# Side-chain preferences of a minibinder against S-adenosylmethionine decarboxylase

A tryptophan beside a histidine marks the site considered here, a mostly β-strand surface of the S-adenosylmethionine decarboxylase proenzyme from Pseudomonadota. The binder has 74 residues and meets this surface with two helices. All structures and effects on binding are computed rather than measured.

Target sequence: MAQTPFAPGLHLLLDLYGATHLDAVAELECVLRRAAERAGATVIASHFKHFGGGGGVTGLVLLAESHISIHTWPEIGFAAVDIFMCGAARPDLAWQEIEAALKPTRTHLSRIERGTDHLNQASHPAL

Starting design: SGEEKEKEAFRRKMRHEIEHQREQIKQYHRNGRDPMAKQFASDMLELMLEAVEKYANSEELKKRIRELMKMLNS

The predicted pose of the binder on its target:
């Protein structure tokens, strides 16, 4: 691979089924900030919001070199987590922290590499 | 000065996130306008607008995010 002009980035897309704490705004923010720190990333800012009607939480953690985001549907125990990290960060450690805290009964993981010669960029969420 | 440096770091990262969302919206339109993808994008744009109000209060960034909201619904 002769042309890798950027530091590679790794996108982990986590679909969590049977997960818990999906309506706990403050706890979700704490978990995702800790996940970023466990992965060796520096948190710039975060913002989390509970979307109406007993609905789910959407949250964003902005990192110096990346981001983590989450959307939850507490009524069906489902969460969609997007972990994008580059450089020396360890997104697998963020994944481990999130699973330990949310305790899903099943996880579907998709891995997408970014910045590797621009040939295999897959940028779509699954479901 | 520490506070202002933090606000500038936020603005820089938010500009990057805005461009990321622009690409996601383009993909949404190319890929058949899946209702779940639309809901994800809509919720994220609303969250980003609130984050800008909280951390930087930048009319430029708010305007860009509102433009993405229009693009999503076009």
């Amino acid at each position: 691979m002769a042309q890798t002009p950027f530091a590679p980035g790794l996108h982990l897309l986590l679909d969590l089924y049977g997960a818990t704490h999906l309506d706990a705004v403050a706890e979700l923010e704490c978990v995702l900030r800790r996940a970023a720190e466990r992965a060796g990333a520096t948190v710039i800012a975060s913002h989390f919001k509970h979307f109406g009607g007993g609905g789910g939480v959407t949250g964003l953690v902005l990192l110096a070199e990346s981001h983590i985001s989450i959307h939850t549907w507490p009524e069906i125990g489902f969460a969609a987590v997007d972990i994008f990290m580059c450089g020396a960060a360890r997104p697998d450690l963020a994944w481990q922290e999130i699973e330990a805290a949310l305790k899903p009964t099943r996880t579907h993981l998709s891995r997408i590499e970014r910045g590797t010669d621009h040939l295999n960029q897959a940028s779509h969420p699954a479901l | 000065s520490g506070e202002e440096k933090e606000k500038e770091a936020f603005r820089r990262k938010m500009r990057h996130e805005i461009e990321h969302q622009r690409e996601q919206i383009k993909q949404y339109h190319r890929n058949g306008r899946d209702p779940m993808a639309k809901q994800f994008a809509s919720d994220m744009l609303e969250l980003m607008l609130e984050a800008v109000e909280k951390y930087a209060n930048s009319e430029e960034l708010k305007k860009r995010i509102r433009e993405l909201m229009k693009m999503l619904n076009s």

On helix 1 of the starting design, F10 rests against target I44, A45 and L62, K13 lies by target A64, and E17 and H20 meet target H67. On helix 2, F40 covers target H71 and W73, while D43, M44 and L47 lie across the strands carrying target F51, T58 and L60. Binder E46 and E50 form salt bridges with target K49, and binder Y55 hydrogen-bonds to the backbone of target S46.

A script chooses the edits. Each candidate is built on the running best, initially the starting design, and compared with it.

## The ends of the helix 2 contact and the target loop

Engineered into the running best, E to K at position 50 and Y to R at position 55 greatly loosen predicted binding. The candidate cannot be placed reliably on the target, so its contacts are unknown. The original E50 hydrogen-bonds to target H47 and pairs with target K49, and Y55 lies against target A45. Lysine plausibly turns attraction to K49 into repulsion, but losing the tyrosine may also matter. Neither edit is kept.

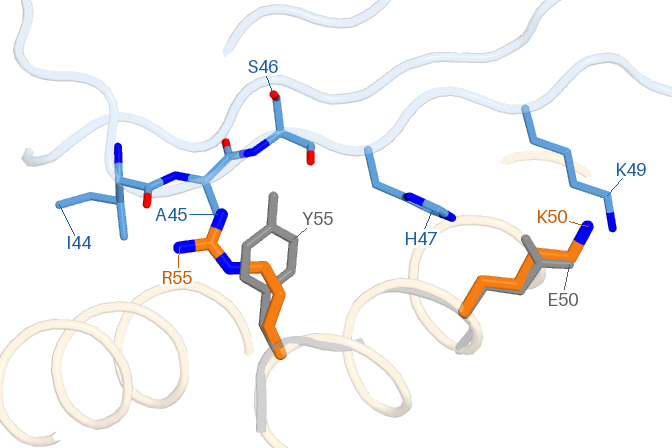
E to K at position 50 and Y to R at position 55 are laid onto the earlier design's pose near target A45, S46, H47 and K49, with old side chains gray, new ones orange and target residues blue. In every panel, a dashed line is a polar contact in that particular model; the description keeps to bonds found in a majority of the models.

With F to M at position 40, computed binding goes up sharply. Methionine touches target H71 and W73 just as phenylalanine does, so new partners do not explain the gain. A flexible, nonpolar chain may fit against these rings more comfortably than a rigid phenyl group. This candidate becomes the running best.

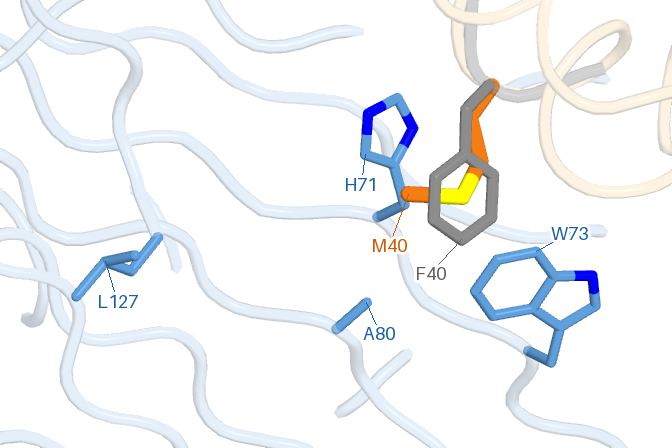
F to M at position 40 is shown with target H71 and W73.

The candidate with A to L at position 9 and K to R at position 13 outperforms the running best in modelled binding. Leucine settles against target I44, which alanine only grazes. Arginine turns lysine's glancing approach into contact with target I44, L62, A64 and E65, and hydrogen-bonds to the backbone of target L63, A64 and S66. Added nonpolar contact or the backbone bonds could contribute, and the pair does not separate them. Both edits are carried forward.

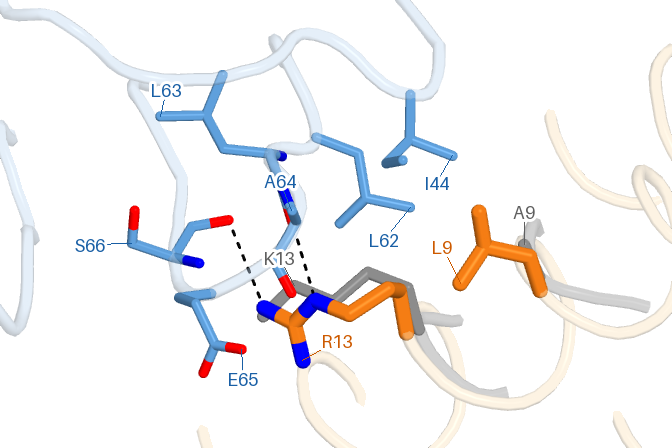
A to L at position 9 and K to R at position 13 appear with target I44 and L62 through S66.

## The strand face around H47, K49 and F51

Introduced into the running best, D to N at position 43 preserves predicted binding. Both side chains lie against target F51 and T58, which suggests that this contact does not depend on a negative charge. The running best keeps D43.

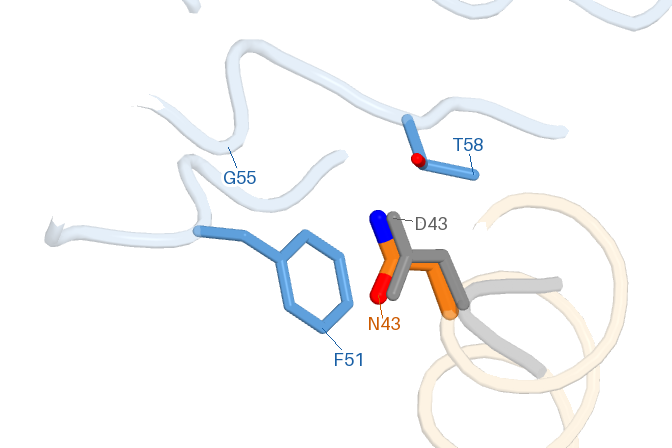
D to N at position 43 is shown beside target F51 and T58.

With E to F at position 46 and K to Q at position 54, expected binding stays put. Phenylalanine keeps the contact with target F51 but gives up the salt bridge to target K49. Glutamine gains a hydrogen bond to target H47, and binder L47 now reaches target F51. These changes may offset one another, or each may matter little. Neither edit is adopted.

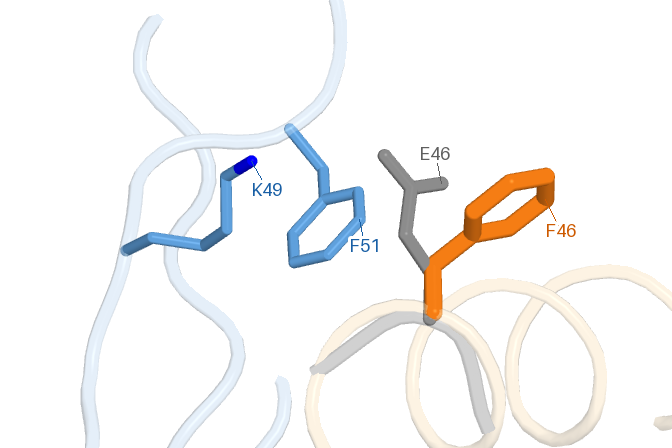
E to F at position 46 is shown with target K49 and F51.

Modelled binding of the candidate with R to K at position 13 and E to S at position 50 parallels that of the running best. Lysine retains a smaller footprint, touching target I44 and A64 and bonding to the A64 backbone. Serine keeps the hydrogen bond to target H47, but neither it nor binder E46 pairs with target K49. Those salt bridges therefore appear dispensable in this setting. R13 and E50 remain.

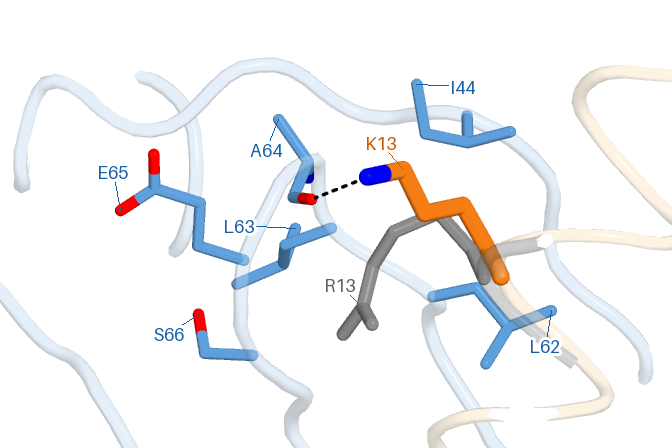
R to K at position 13 is shown near target I44, A64 and E65.

Built into the running best, M to Y at position 14 loosens predicted binding. Methionine only brushes target L62, whereas tyrosine presses against it and target H47. Binder F10 and Y55 also gain contact with H47, but F10 loses target L62, R13 loses its packing against target A64, and L47 loses target L60. The bulky ring seems to make its contacts at its neighbours' expense, and M14 stays.

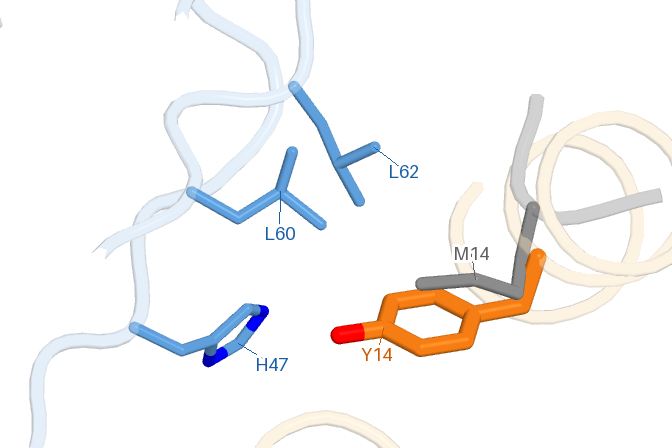
M to Y at position 14 is shown with target H47, L60 and L62.

With H to Y at position 16 and E to Q at position 50, computed binding goes down. Position 16 has no lasting contact with the target in either form. Glutamine still hydrogen-bonds to target H47 and touches target K49, but cannot form the salt bridge. Charge loss is an incomplete explanation, since the candidate with serine here holds level, and an indirect effect of Y16 remains possible. Both edits are dropped.

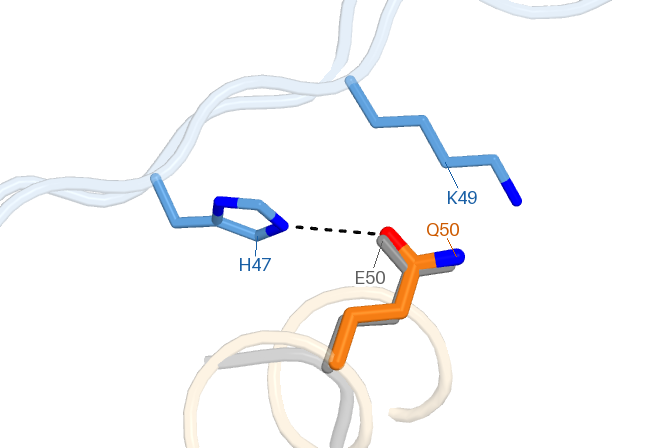
E to Q at position 50 is shown beside target H47 and K49.

The candidate with R to W at position 30 and E to K at position 46 matches the running best in predicted binding. Neither residue at position 30 engages the target steadily. Lysine at position 46 loses the salt bridge to target K49 yet still lies against target F51, again suggesting that this position need not be acidic. The running best is unchanged.

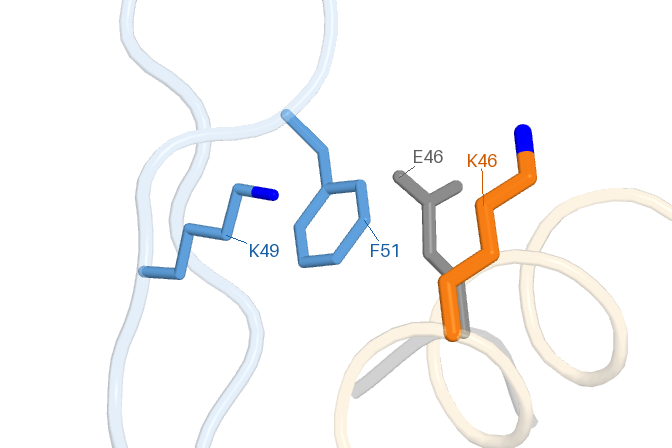
E to K at position 46 is shown with target K49 and F51.

## Along helix 2

Engineered together, M to Q at position 40 and Y to R at position 55 loosen modelled binding. Glutamine still meets target H71 and W73, but offers their rings a polar amide in place of a thioether. Arginine only skims target I44 and A45 and lacks tyrosine's bond to the target S46 backbone, although binder K54 gains contact with target H47. Either edit could account for the decline, and neither is kept.

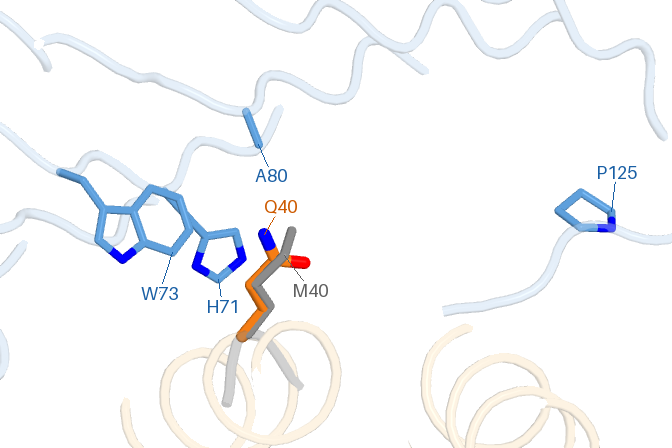
M to Q at position 40 is shown against target H71 and W73.

With M to P at position 48 and A to L at position 51, predicted binding falls steeply, and no dependable arrangement of the complex emerges. In the running best, M48 grazes target L60 and A51 sits against target H47. Proline lacks the backbone hydrogen-bond donor a helix relies on, and leucine may be too large for alanine's space. Both explanations are inferences, and both edits are discarded.

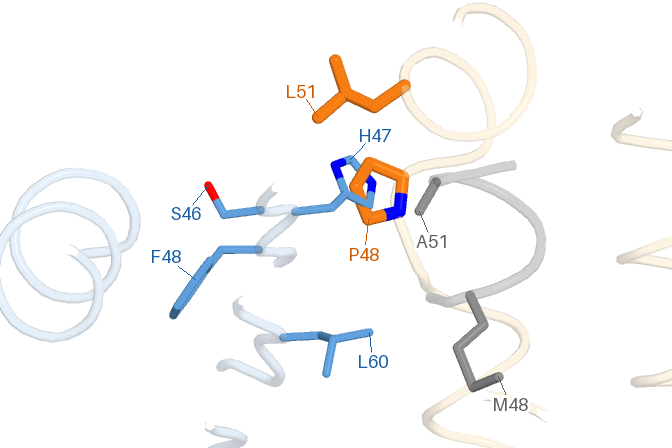
M to P at position 48 and A to L at position 51 are laid onto the earlier design's pose near target H47 and L60.

## The periphery of helix 1

Computed binding of the candidate with R to F at position 30 parallels that of the running best. Neither side chain holds a contact with the target, so the aromatic ring presumably has nothing to bury itself against. R30 stays.

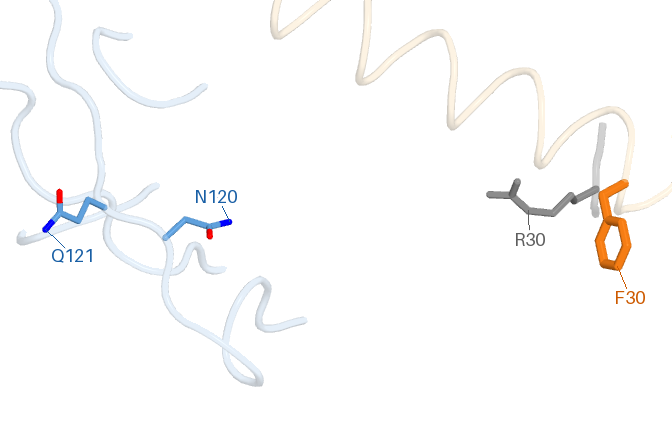
R to F at position 30 is shown with target N120 and Q121.

Placed in the running best, Q to F at position 24 and D to S at position 34 preserve expected binding. Phenylalanine reaches L127 at the target's C terminus, and binder Q39 gains contact with target W73. Position 34, in a binder loop, remains unengaged. A chain end is often mobile, which may be why touching it brings no evident benefit. Neither edit is carried forward.

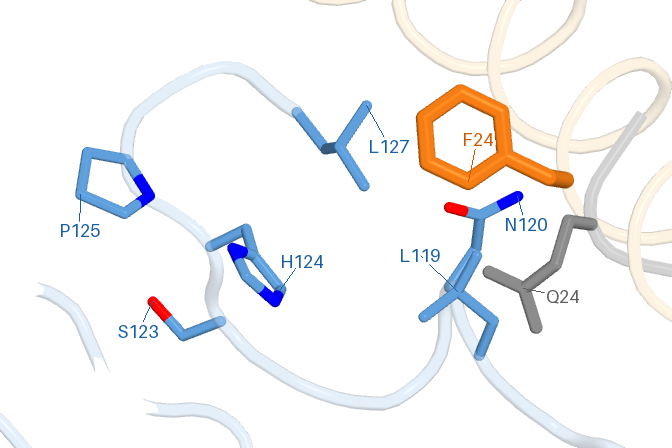
Q to F at position 24 is shown near target H124, P125 and L127.

With E to Q at position 23, predicted binding stays level. Glutamate makes only fleeting contact with target R114, and glutamine has no regular partner. The opposite charges apparently contribute little in so loose an encounter, and E23 is retained.

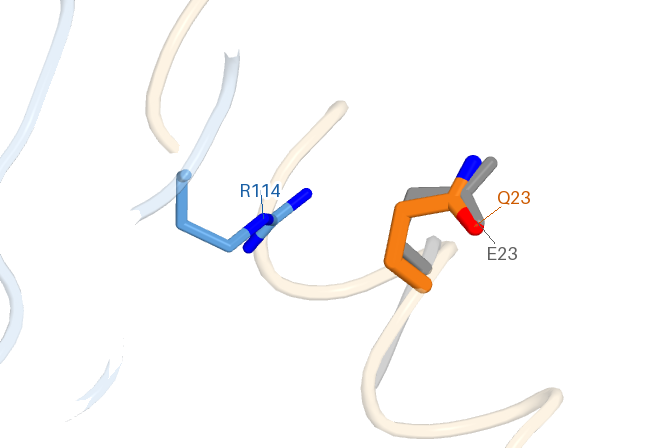
E to Q at position 23 is shown with target R114.

## The H67 patch and neighbouring strands

The candidate with H to R at position 20 and E to A at position 50 greatly underperforms the running best in modelled binding. Binder H20 lies against target H67 and hydrogen-bonds to target R114, whereas arginine scarcely reaches H67 and loses that bond. Binder E17 also stops packing against H67. Alanine at position 50 gives up both the hydrogen bond to target H47 and the salt bridge to target K49. Contacts suffer on both helices, so the loss cannot be assigned to one edit. Neither is kept.

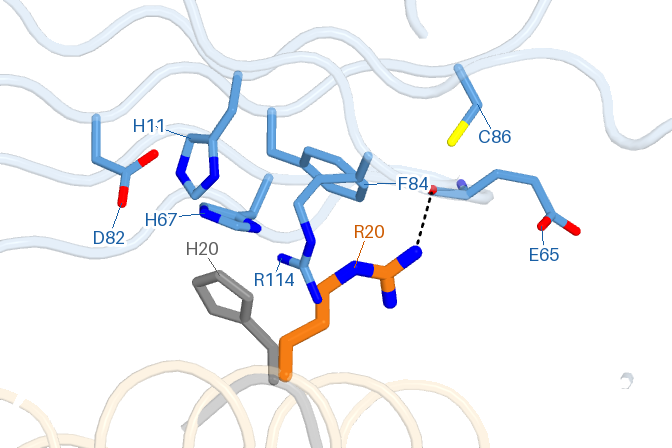
H to R at position 20 is shown with target H67, F84 and R114.

Engineered into the running best, E to V at position 17 and L to V at position 47 tighten predicted binding. V17 still touches target H67, but lacks glutamate's hydrogen bond to it and its contacts with target L60 and L62. V47 keeps target H47 and T58 and adds F51, while releasing F48, K49, G59 and L60.

Nearby, binder H20 gains target F84, binder M44 shifts from target L60 to T58, and binder R13 loses its bond to the target L63 backbone. Shorter side chains may let the helices seat differently, and removing a charge beside leucines may lower the cost of shedding water. Neither edit is tested alone, and both are carried forward.

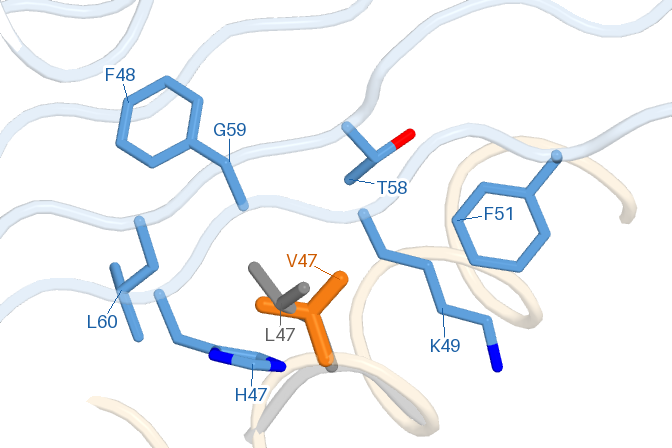
L to V at position 47 is shown with target H47, F51, T58 and L60.

With R to A at position 13, computed binding stays put. Alanine touches only target L62, giving up arginine's contacts with target I44, L63, A64 and E65 and its bond to the E65 backbone. Meanwhile, binder M14 meets target L62, binder V17 meets target L60, and binder Q27 bonds to the backbone of target L119. The arginine network thus seems either unimportant or replaceable in this background. The running best retains R13.

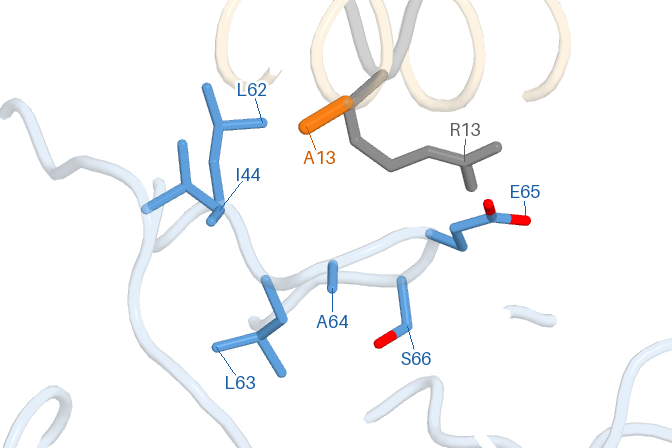
R to A at position 13 is shown with target I44 and L62 through S66.

The candidate with D to E at position 43 and E to R at position 50 falls far short of the running best in predicted binding. Glutamate keeps target F51 and T58 and adds a hydrogen bond to T58. Arginine still touches target H47 but loses the hydrogen bond to it and the salt bridge to target K49. Binder H20 and M44 also lose target F84 and T58, respectively. A positive charge near K49 is a plausible cause, as with lysine at position 50, though the longer side chain at position 43 may contribute. Both edits are dropped.

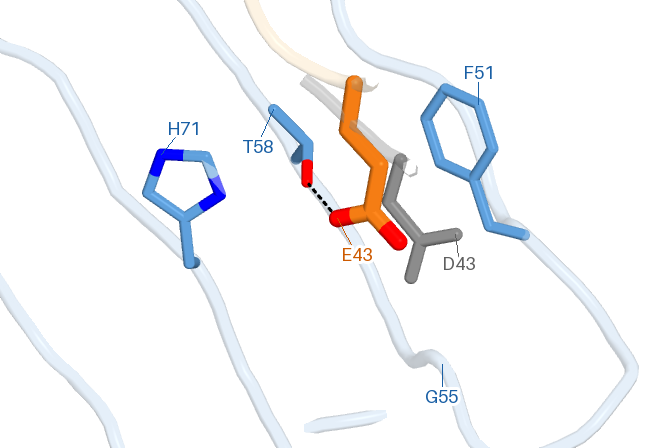
D to E at position 43 is shown with target F51, T58 and H71.

Introduced into the running best, D to T at position 43 preserves modelled binding. Threonine maintains contact with target F51 and T58 and hydrogen-bonds to the latter, while binder M44 regains target L60. The new bond may merely replace one to water. D43 stays.

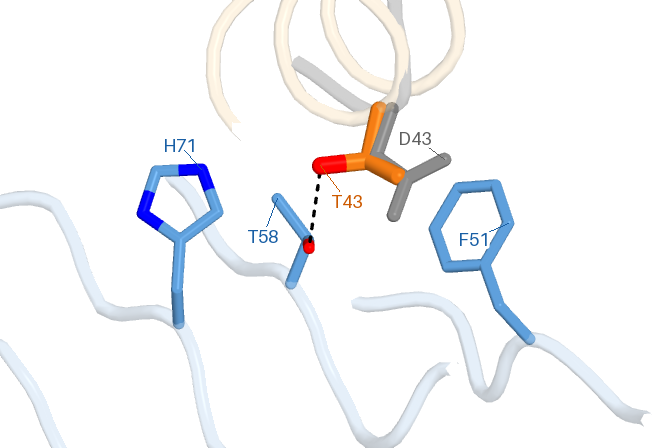
D to T at position 43 is shown beside target F51, T58 and H71.

## The complete interface

The overall best design is: SGEEKEKELFRRRMRHVIEHQREQIKQYHRNGRDPMAKQMASDMLEVMLEAVEKYANSEELKKRIRELMKMLNS

It carries A to L at position 9, K to R at position 13, E to V at position 17, F to M at position 40 and L to V at position 47. Its predicted binding is far stronger than that of the starting design, and its interface is modelled with confidence.

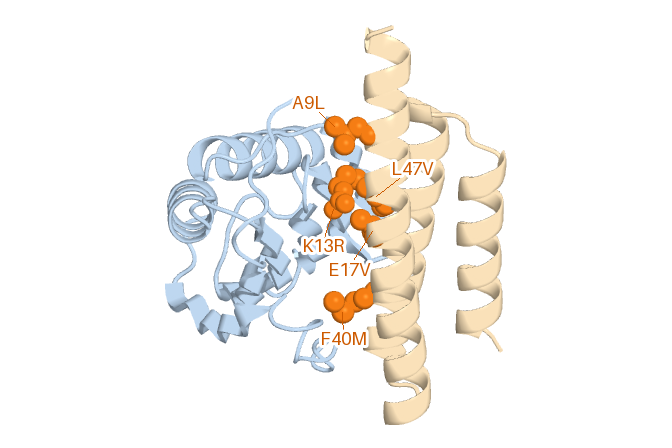
The whole final complex is shown with the target pale blue, the binder pale orange and the side chains that differ from the start as orange spheres.

The predictions favor a largely nonpolar binder face with modestly sized side chains. The clearest preference is for methionine over phenylalanine at position 40, against target H71 and W73. Valines at positions 17 and 47, facing target H67 and the target H47, F51 and T58 patch, are favored as a pair. So are L9 and R13 near target I44 and the adjoining A64 loop, although alanine serves about as well at position 13. Binder F10, H20, M36, M44, A51 and Y55 complete the packing, but their separate contributions are untested.

At position 50, the predictions favor keeping glutamate, which engages target H47 and K49. Serine is tolerated in one pairing, while candidates with glutamine, alanine, lysine or arginine fare worse, always alongside another edit. Positions 43 and 46 accept several side chains that keep contact with target F51, and the edits at peripheral positions 23, 24, 30 and 34 make little difference.

The predictions disfavor tyrosine at position 14. On the less direct evidence of paired edits, they also argue against a positive charge at position 50, arginine at position 20 or 55, glutamine at position 40, and proline within helix 2 combined with added bulk at position 51.